# Tuning a minibinder against a CRP-like cAMP-binding protein

Target, a CRP-like cAMP-binding protein from Flavobacterium: MQKLITYLNSLVRFTPESWELIKPVIIRRTFEKGELLSQPEATNDALYFVEQGYLRTFAIEESVEVNKGLYFEGELVAAIQGIAIEACESVTVLVLDKSTFFGDFELIPQLTVLWKNCLSFITSKIEAHNDFFTLYTPSERYEYIIKNKPELLERVQPHILASYLGVPNETLNRIKRRRLQLSM

Starting minibinder: SLAERAREIQAQADEDEEKLDEQIAEVIENADGDGEATRAKILKLVKDFQMKLFDHIAKLLASR

The two are predicted to dock like this:
């Protein structure tokens, strides 16, 4: 819960009273590696905040899984139709379910600012993500991971990492081999 | 493009807020002295707007 509290307070400052109203409608859930958090039939009526572990999203296209994204601690993921969410290791999430959150839940005026600031923040992150994939080659993206997020090389399965970087697995292996030869 | 979609979603949210402001003004203008009923109408409008913002966030996250 503390990571979510820190994230939300960075967007808007809550009173202790407001936190007591919100906490009961936020549900902590734990999933084991390989479990689905959301089926492709799900609607976009829930948000998942990653507290521990990492997730992948994927679609089934012509009976084949197609990886769409990776999400790590401190990130939000939406449950949407056509996309599955799978735990890639033991995962703990905080669930913000729309029907529970807005059903019998008492309205808090501060939540308007929270949602507006959240939307603006995510918009800015999407622009940065787009730049990463349009301005850099696959090799440059791999070098960025090595330099800035080296734990991903050990944590993420190679084929998932290749999909995340936007390259075939064989291309990732070739880049790795070239780097090892240069370091000799 | 993804960035254009994000800007379109933000523009729609801004439009939703303008509509909320107009709806609240209309409720206040048409108030009949029942303050509790007027407050309930306003809170429902705010709740509906927050639900739209939630939907915009979910759509934006899904577009990644």

Every structure and outcome here is a model's prediction, and none has been checked in the lab.

## A58M

Binder residue A58, on the second helix, only grazes target L47, A78 and I80. Is the A58M candidate predicted to bind more tightly than the reference, our best design so far?

Result: Yes, more tightly. Methionine reaches target D45, A46, L47, A78, A79 and I80, though binder F54 and A62 give up some packing. The long, flexible side chain probably fills space that alanine leaves empty. This candidate becomes the reference.

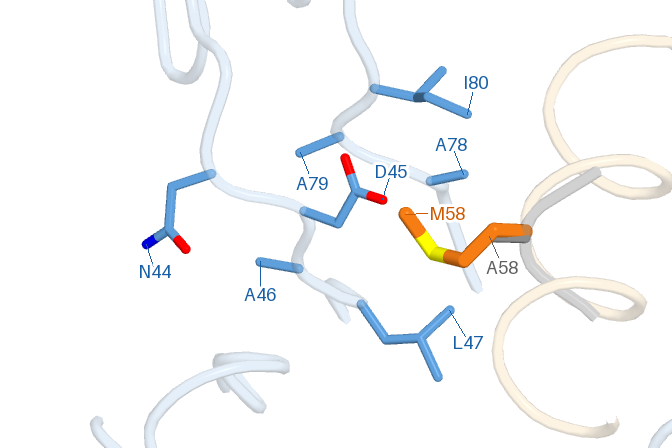
A58M beside target residues 44–47 and 78–80, with the old side chain gray, the new one orange and the target blue. Only one of the repeated predictions is pictured each time, with dashes for its possible hydrogen bonds; only those that persist from model to model count as bonds in the text.

## A6S, L53I, F54Y and L61I

Binder A6 skims target T123 and I126, and L53 touches W115 and K116. F54 sits among target L47, K98, F102 and W115, and L61 meets L76, A78 and I122. Do these mutations give better predicted affinity?

Result: No, far poorer. Y54 adds hydrogen bonds to the target backbone, but binder Q50 loses its bond to target W115. Burying a hydroxyl may be costly, and the isoleucines, branched near the backbone, may fit less comfortably.

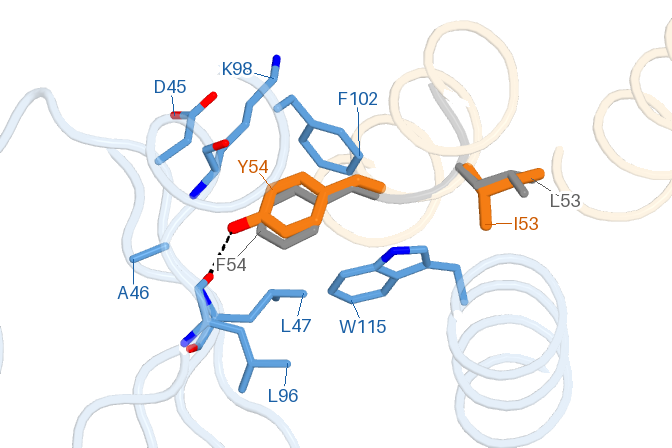
F54Y and L53I with target L47, L96, K98, F102 and W115.

## A3V, E4A, R5L and H56Y

Binder A3 touches target N130, and H56 lies against target L119. E4 and R5 have no lasting partner. Is predicted binding gained or reduced?

Result: Gained. V3 also reaches target E127, while Y56 stays on target L119 and binder I9 joins it. A4 and L5 remain uninvolved. Extra hydrophobic packing may explain the gain, though no single mutation can claim it. All four join M58 in the new reference.

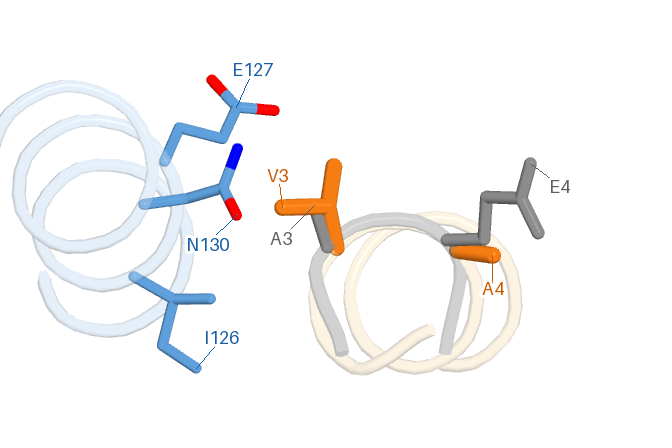
A3V and E4A with target I126, E127 and N130.

## K59A

Binder K59 makes no persistent contact with the target. Would dropping K59A from the panel mean missing a better predicted binder?

Result: No, it scores about the same. Alanine finds no partner either, so this side chain seems to contribute little. The reference keeps K59.

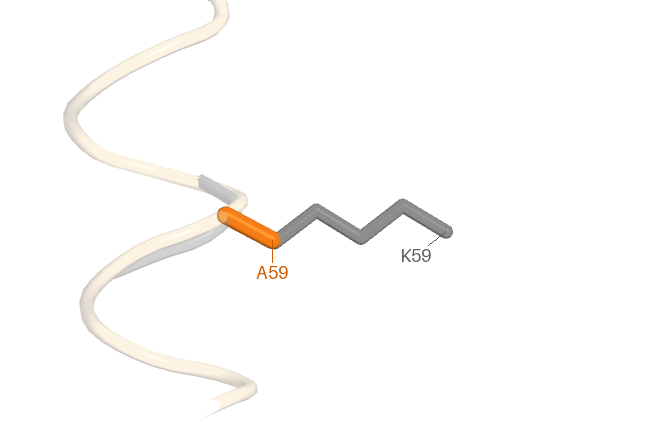
K59A, with no target residue near enough to draw.

## L2A, R7A, I57V and R64W

Binder L2 touches target I126, and R7 forms a salt bridge with E127. I57 nestles among target L47, W115, C118, L119 and I122. R64 rests on target Y71 and hydrogen-bonds to the L76 backbone. Is this set likely to strengthen binding?

Result: No, it is predicted to weaken it. A2 only brushes target I126, the salt bridge disappears and V57 falls short of I122. W64 gains target K125, I126 and H129 but loses the backbone bond. Trimming the hydrophobic side chains is a plausible cause.

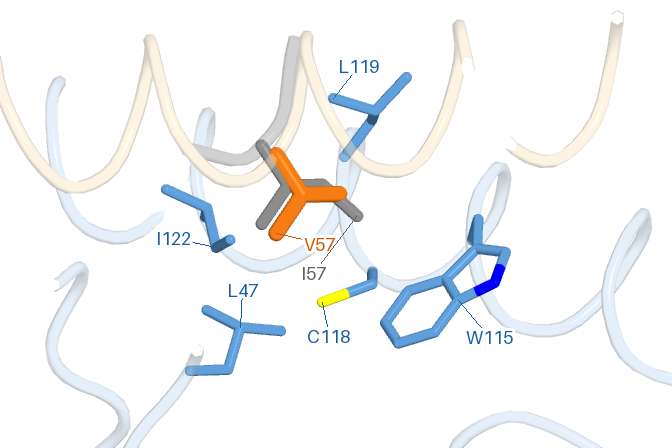
I57V among target L47, W115, C118, L119 and I122.

## K47Q, L53A, Y56T and L61I

Binder K47 lies against target F102 and L107 and bonds to the F102 backbone. L53 touches target W115 and K116, Y56 covers L119, and L61 meets L76, A78 and I122. Would this set be worth keeping for binding?

Result: No, predicted binding declines sharply. Q47 retains only the hydrogen bond, and A53 loses target K116. T56 and I61 keep their partners, but binder Q50 loses its bond to target W115. Shorter side chains probably cover this greasy surface less well.

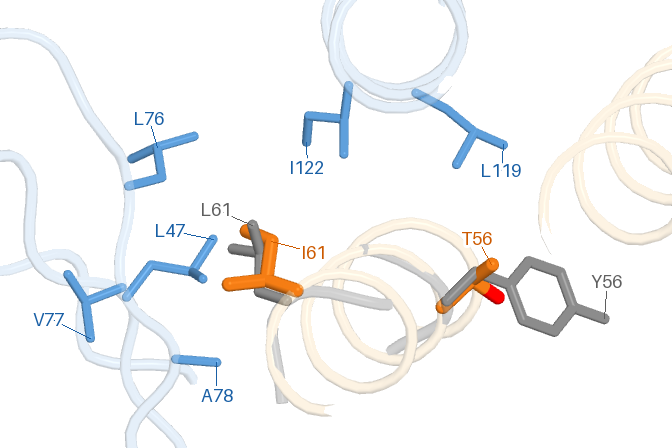
L61I and Y56T with target L76, V77, A78, L119 and I122.

## R64F

The binder's last residue, R64, contacts target Y71 and the L76 backbone. Is the R64F candidate predicted to bind more tightly than the reference?

Result: No, about as tightly. The ring settles against target K125, I126 and H129 instead, apparently an even trade. R64 stays.

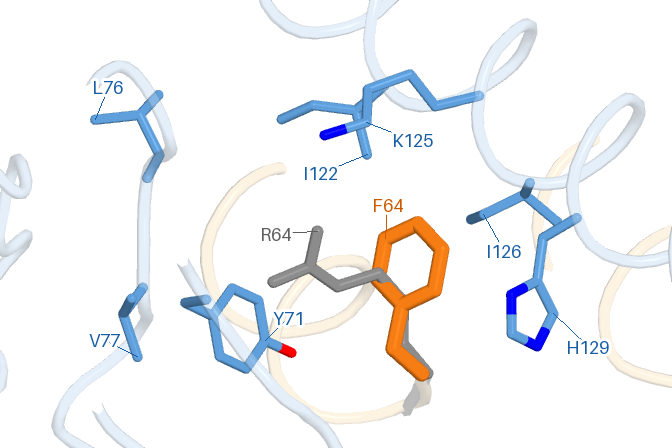
R64F with target Y71, L76, K125, I126 and H129.

## Q10Y, E17Y, F49Q and L61I

Binder Q10 hydrogen-bonds to target S120, and E17 forms a salt bridge with K116. F49 touches target T112, and L61 meets L76, A78 and I122. Do these mutations improve predicted affinity?

Result: No, it is much poorer. The tyrosines find packing but forfeit both polar links, and Q49 loses touch with the target. I61 adds target V77, yet it has appeared in two other steep declines, so its shape is suspect.

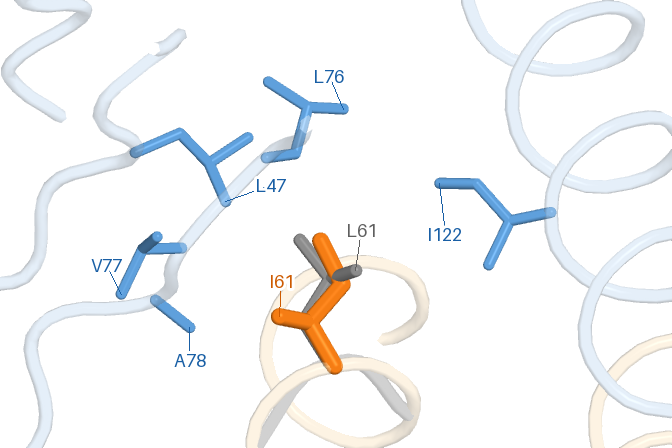
L61I with target L47, L76, V77, A78 and I122.

## L53P

Binder L53 sits within the second helix, against target W115 and K116. Is predicted binding gained or reduced with L53P?

Result: Greatly reduced. Proline touches the same residues, but binder K47 and Q50 lose contact with target F102. Proline cannot donate a backbone hydrogen bond, so it probably distorts the helix and displaces these side chains.

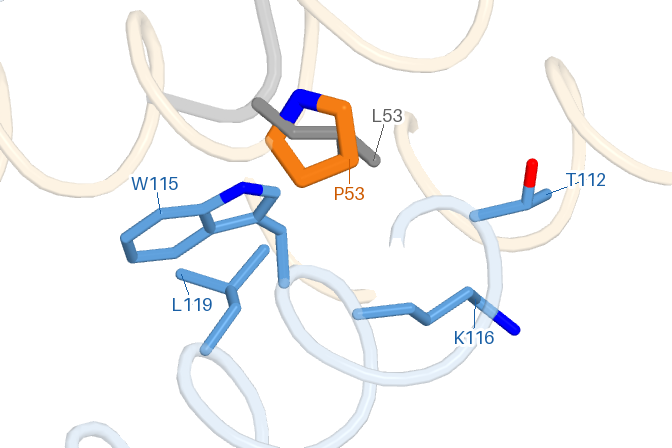
L53P with target T112, W115, K116 and L119.

## E17V, L43Y, I57V and L61K

Binder E17 pairs with target K116, and L43 touches L107. I57 and L61 occupy hydrophobic sites on either side of target I122. Would skipping this candidate mean missing a better predicted binder?

Result: No, drop it; modelled binding falls steeply. V17 cannot form the salt bridge, and V57 loses target W115 and I122, while Y43 stays on L107. K61 bonds to the target L76 backbone but brings a charge into nonpolar surroundings, probably at a cost.

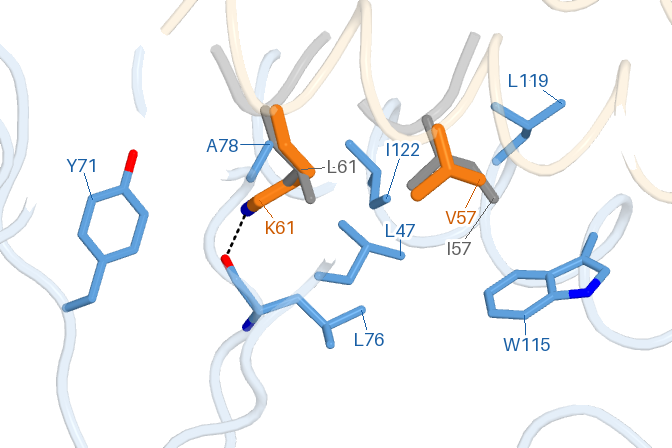
L61K and I57V with target L47, L76, A78, W115 and I122.

## K47I, Q50W, M51Q and M58W

Binder K47 and M51 both touch target F102, and M58 fills the site by A46 and A78. Q50 hydrogen-bonds to target T112, W115 and the I108 backbone. Is this set likely to strengthen binding?

Result: No, it is predicted to weaken it greatly. W50 keeps only the bond to target T112, I47 loses its backbone bond, and Q51 hardly reaches F102. W58 adds a bond to the target A79 backbone, but binder F54 loses target L47. The bulky rings may disrupt a close fit.

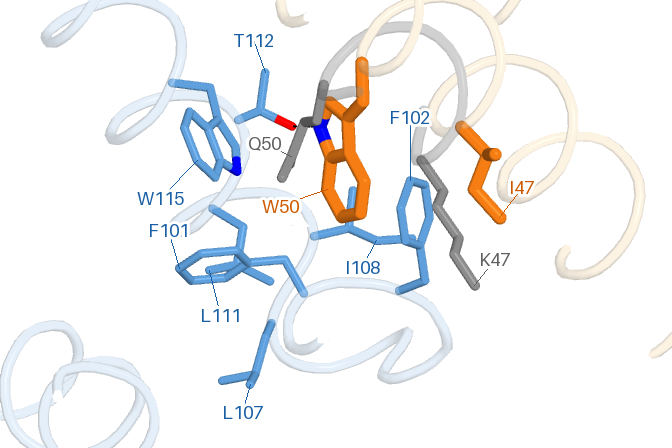
Q50W and K47I with target F102, L107, I108, T112 and W115.

## A6D, F54Y, Y56V and R64K

Binder A6 now rests on target I126. F54 sits by target F102 and W115, Y56 covers L119, and R64 contacts Y71 and L76. Would this set be worth adopting for binding?

Result: No, predicted binding drops sharply. The complex is too uncertain for contacts to explain why. A charge beside target I126 could hurt, and F54Y has accompanied a large loss before.

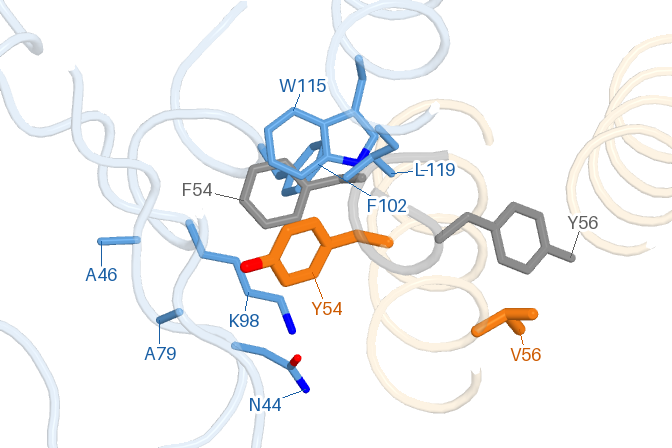
F54Y and Y56V with target K98, F102, W115 and L119.

## Q10Y, E17M, I57L and R64L

Binder Q10 and E17 make polar links to target S120 and K116. I57 reaches from target L47 to I122, and R64 bonds to the L76 backbone. Is this candidate predicted to bind more tightly?

Result: No, far less tightly. All three polar links vanish, though Y10 bonds to target K116 instead. L57 misses target L47, and binder Q50 loses its bond to W115. Extra hydrophobicity apparently cannot make up for these losses.

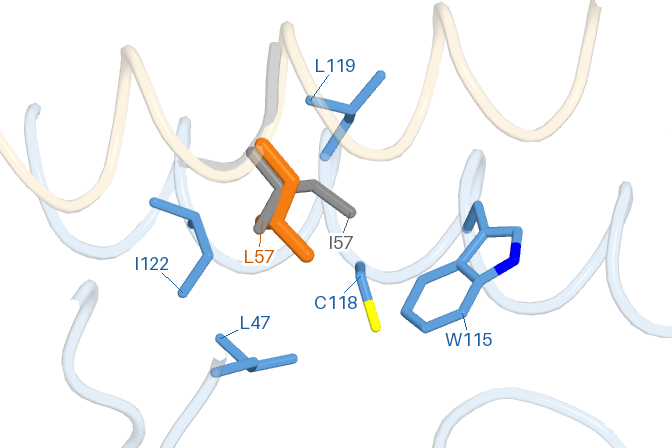
I57L with target L47, W115, C118, L119 and I122.

## A6R, L53I, F54V and L60F

Binder A6 touches target I126, L53 and F54 flank W115, and L60 lies across L119, I122 and I126. Do these mutations give better predicted affinity?

Result: No, far poorer. No reliable binding arrangement emerges, so any reason is a guess. Valine may leave a hole where the ring was, while arginine and phenylalanine may crowd target I126.

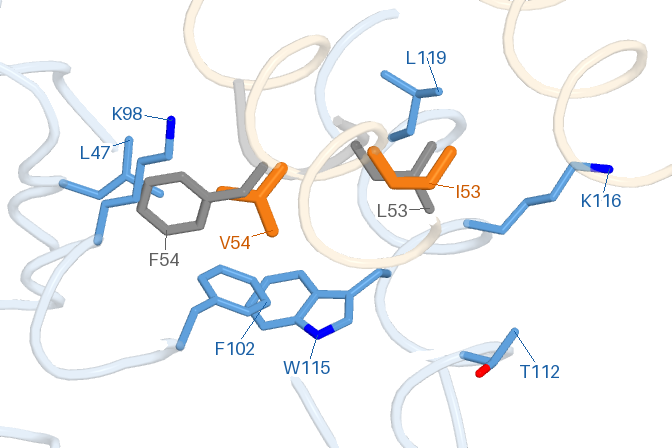
F54V and L53I with target L47, K98, F102, W115 and K116.

## F54M, L61G, A62Q and R64A

Binder F54 touches target L47, K98, F102 and W115. L61 meets target L76, A78 and I122, A62 skims I80, and R64 contacts Y71 and L76. Is predicted binding gained or reduced?

Result: Much reduced. M54 loses target W115, and G61 and A64 make only glancing contact, although Q62 reaches I80. Glycine probably both empties a hydrophobic site and loosens the helix.

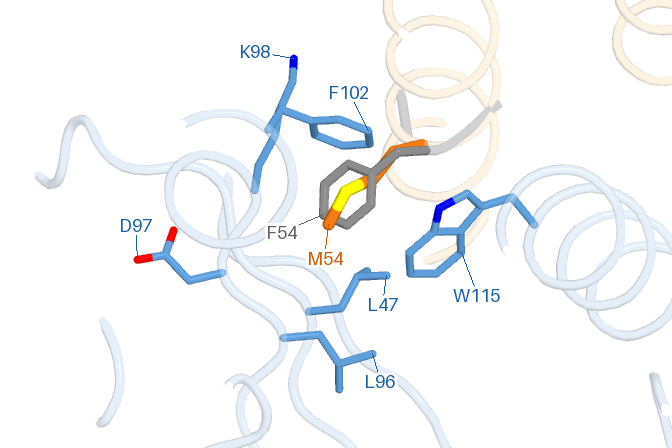
F54M with target L47, K98, F102 and W115.

## R7M

Binder R7, on the first helix, forms a salt bridge with target E127. Would leaving out R7M mean missing a better predicted binder?

Result: No, modelled binding is about the same. Methionine only brushes target T123 and E127, so the salt bridge seems dispensable, perhaps because water competes for it. The reference keeps R7.

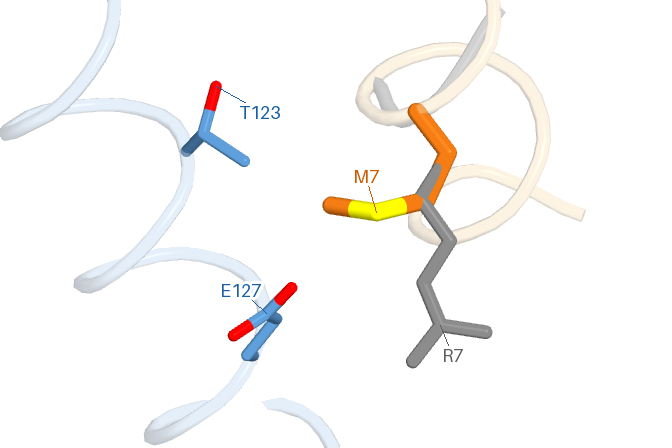
R7M with target T123 and E127.

## K47P, Q50K, F54I and D55T

Binder K47, Q50 and F54 surround target F102, with Q50 also bonding to I108, T112 and W115. D55 pairs with target K98 but lies near the like-charged D45. Is this set likely to strengthen binding?

Result: No, it is predicted to weaken it severely. K50 loses the hydrogen bonds, I54 loses target L47 and K98, and T55 has no partner. P47 shifts to target E106 and may also bend the helix.

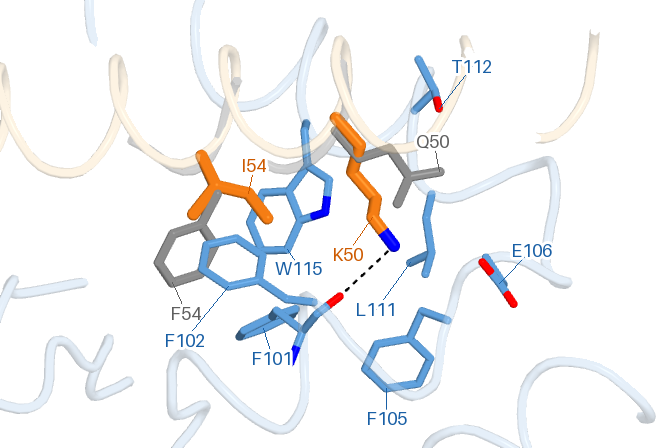
Q50K and F54I with target F101, F102, T112 and W115.

## The final design

The best design carries A3V, E4A, R5L, H56Y and A58M. Its modelled interface is confident, and it is predicted to bind far better than the starting minibinder.

Final sequence: SLVALAREIQAQADEDEEKLDEQIAEVIENADGDGEATRAKILKLVKDFQMKLFDYIMKLLASR

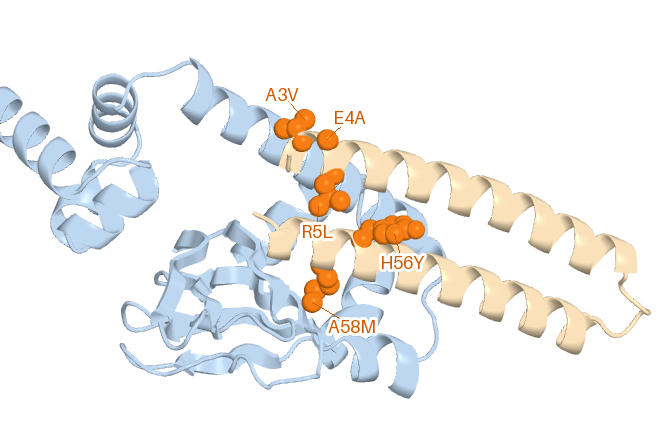
The final complex, with the target pale blue, the binder pale orange and the mutated side chains as orange spheres.

## What this target wants

The predictions favor an unbroken second helix laying hydrophobic side chains along the target. Binder F54 supplies a ring by target F102 and W115, I57 reaches between L47 and I122, and L61 fits by L76 and A78. Every candidate altering these three fares worse, though always with other mutations aboard. The clearest single gain is methionine at binder position 58, filling the space by target A46 and A79.

Around that core, the models favor L53 and L60 for packing, K47 for its reach to target F102 and L107, and Q50 for hydrogen bonds to I108, T112 and W115. V3 and Y56 belong to a helpful set, and the polar links of Q10 and E17 look worth keeping. Binder positions 7, 59 and 64 each tolerate the one substitution tried alone.

The predictions argue against proline in the second helix and, less directly, against shrinking core side chains, burying charge or trading well-placed hydrogen bonds for bulk.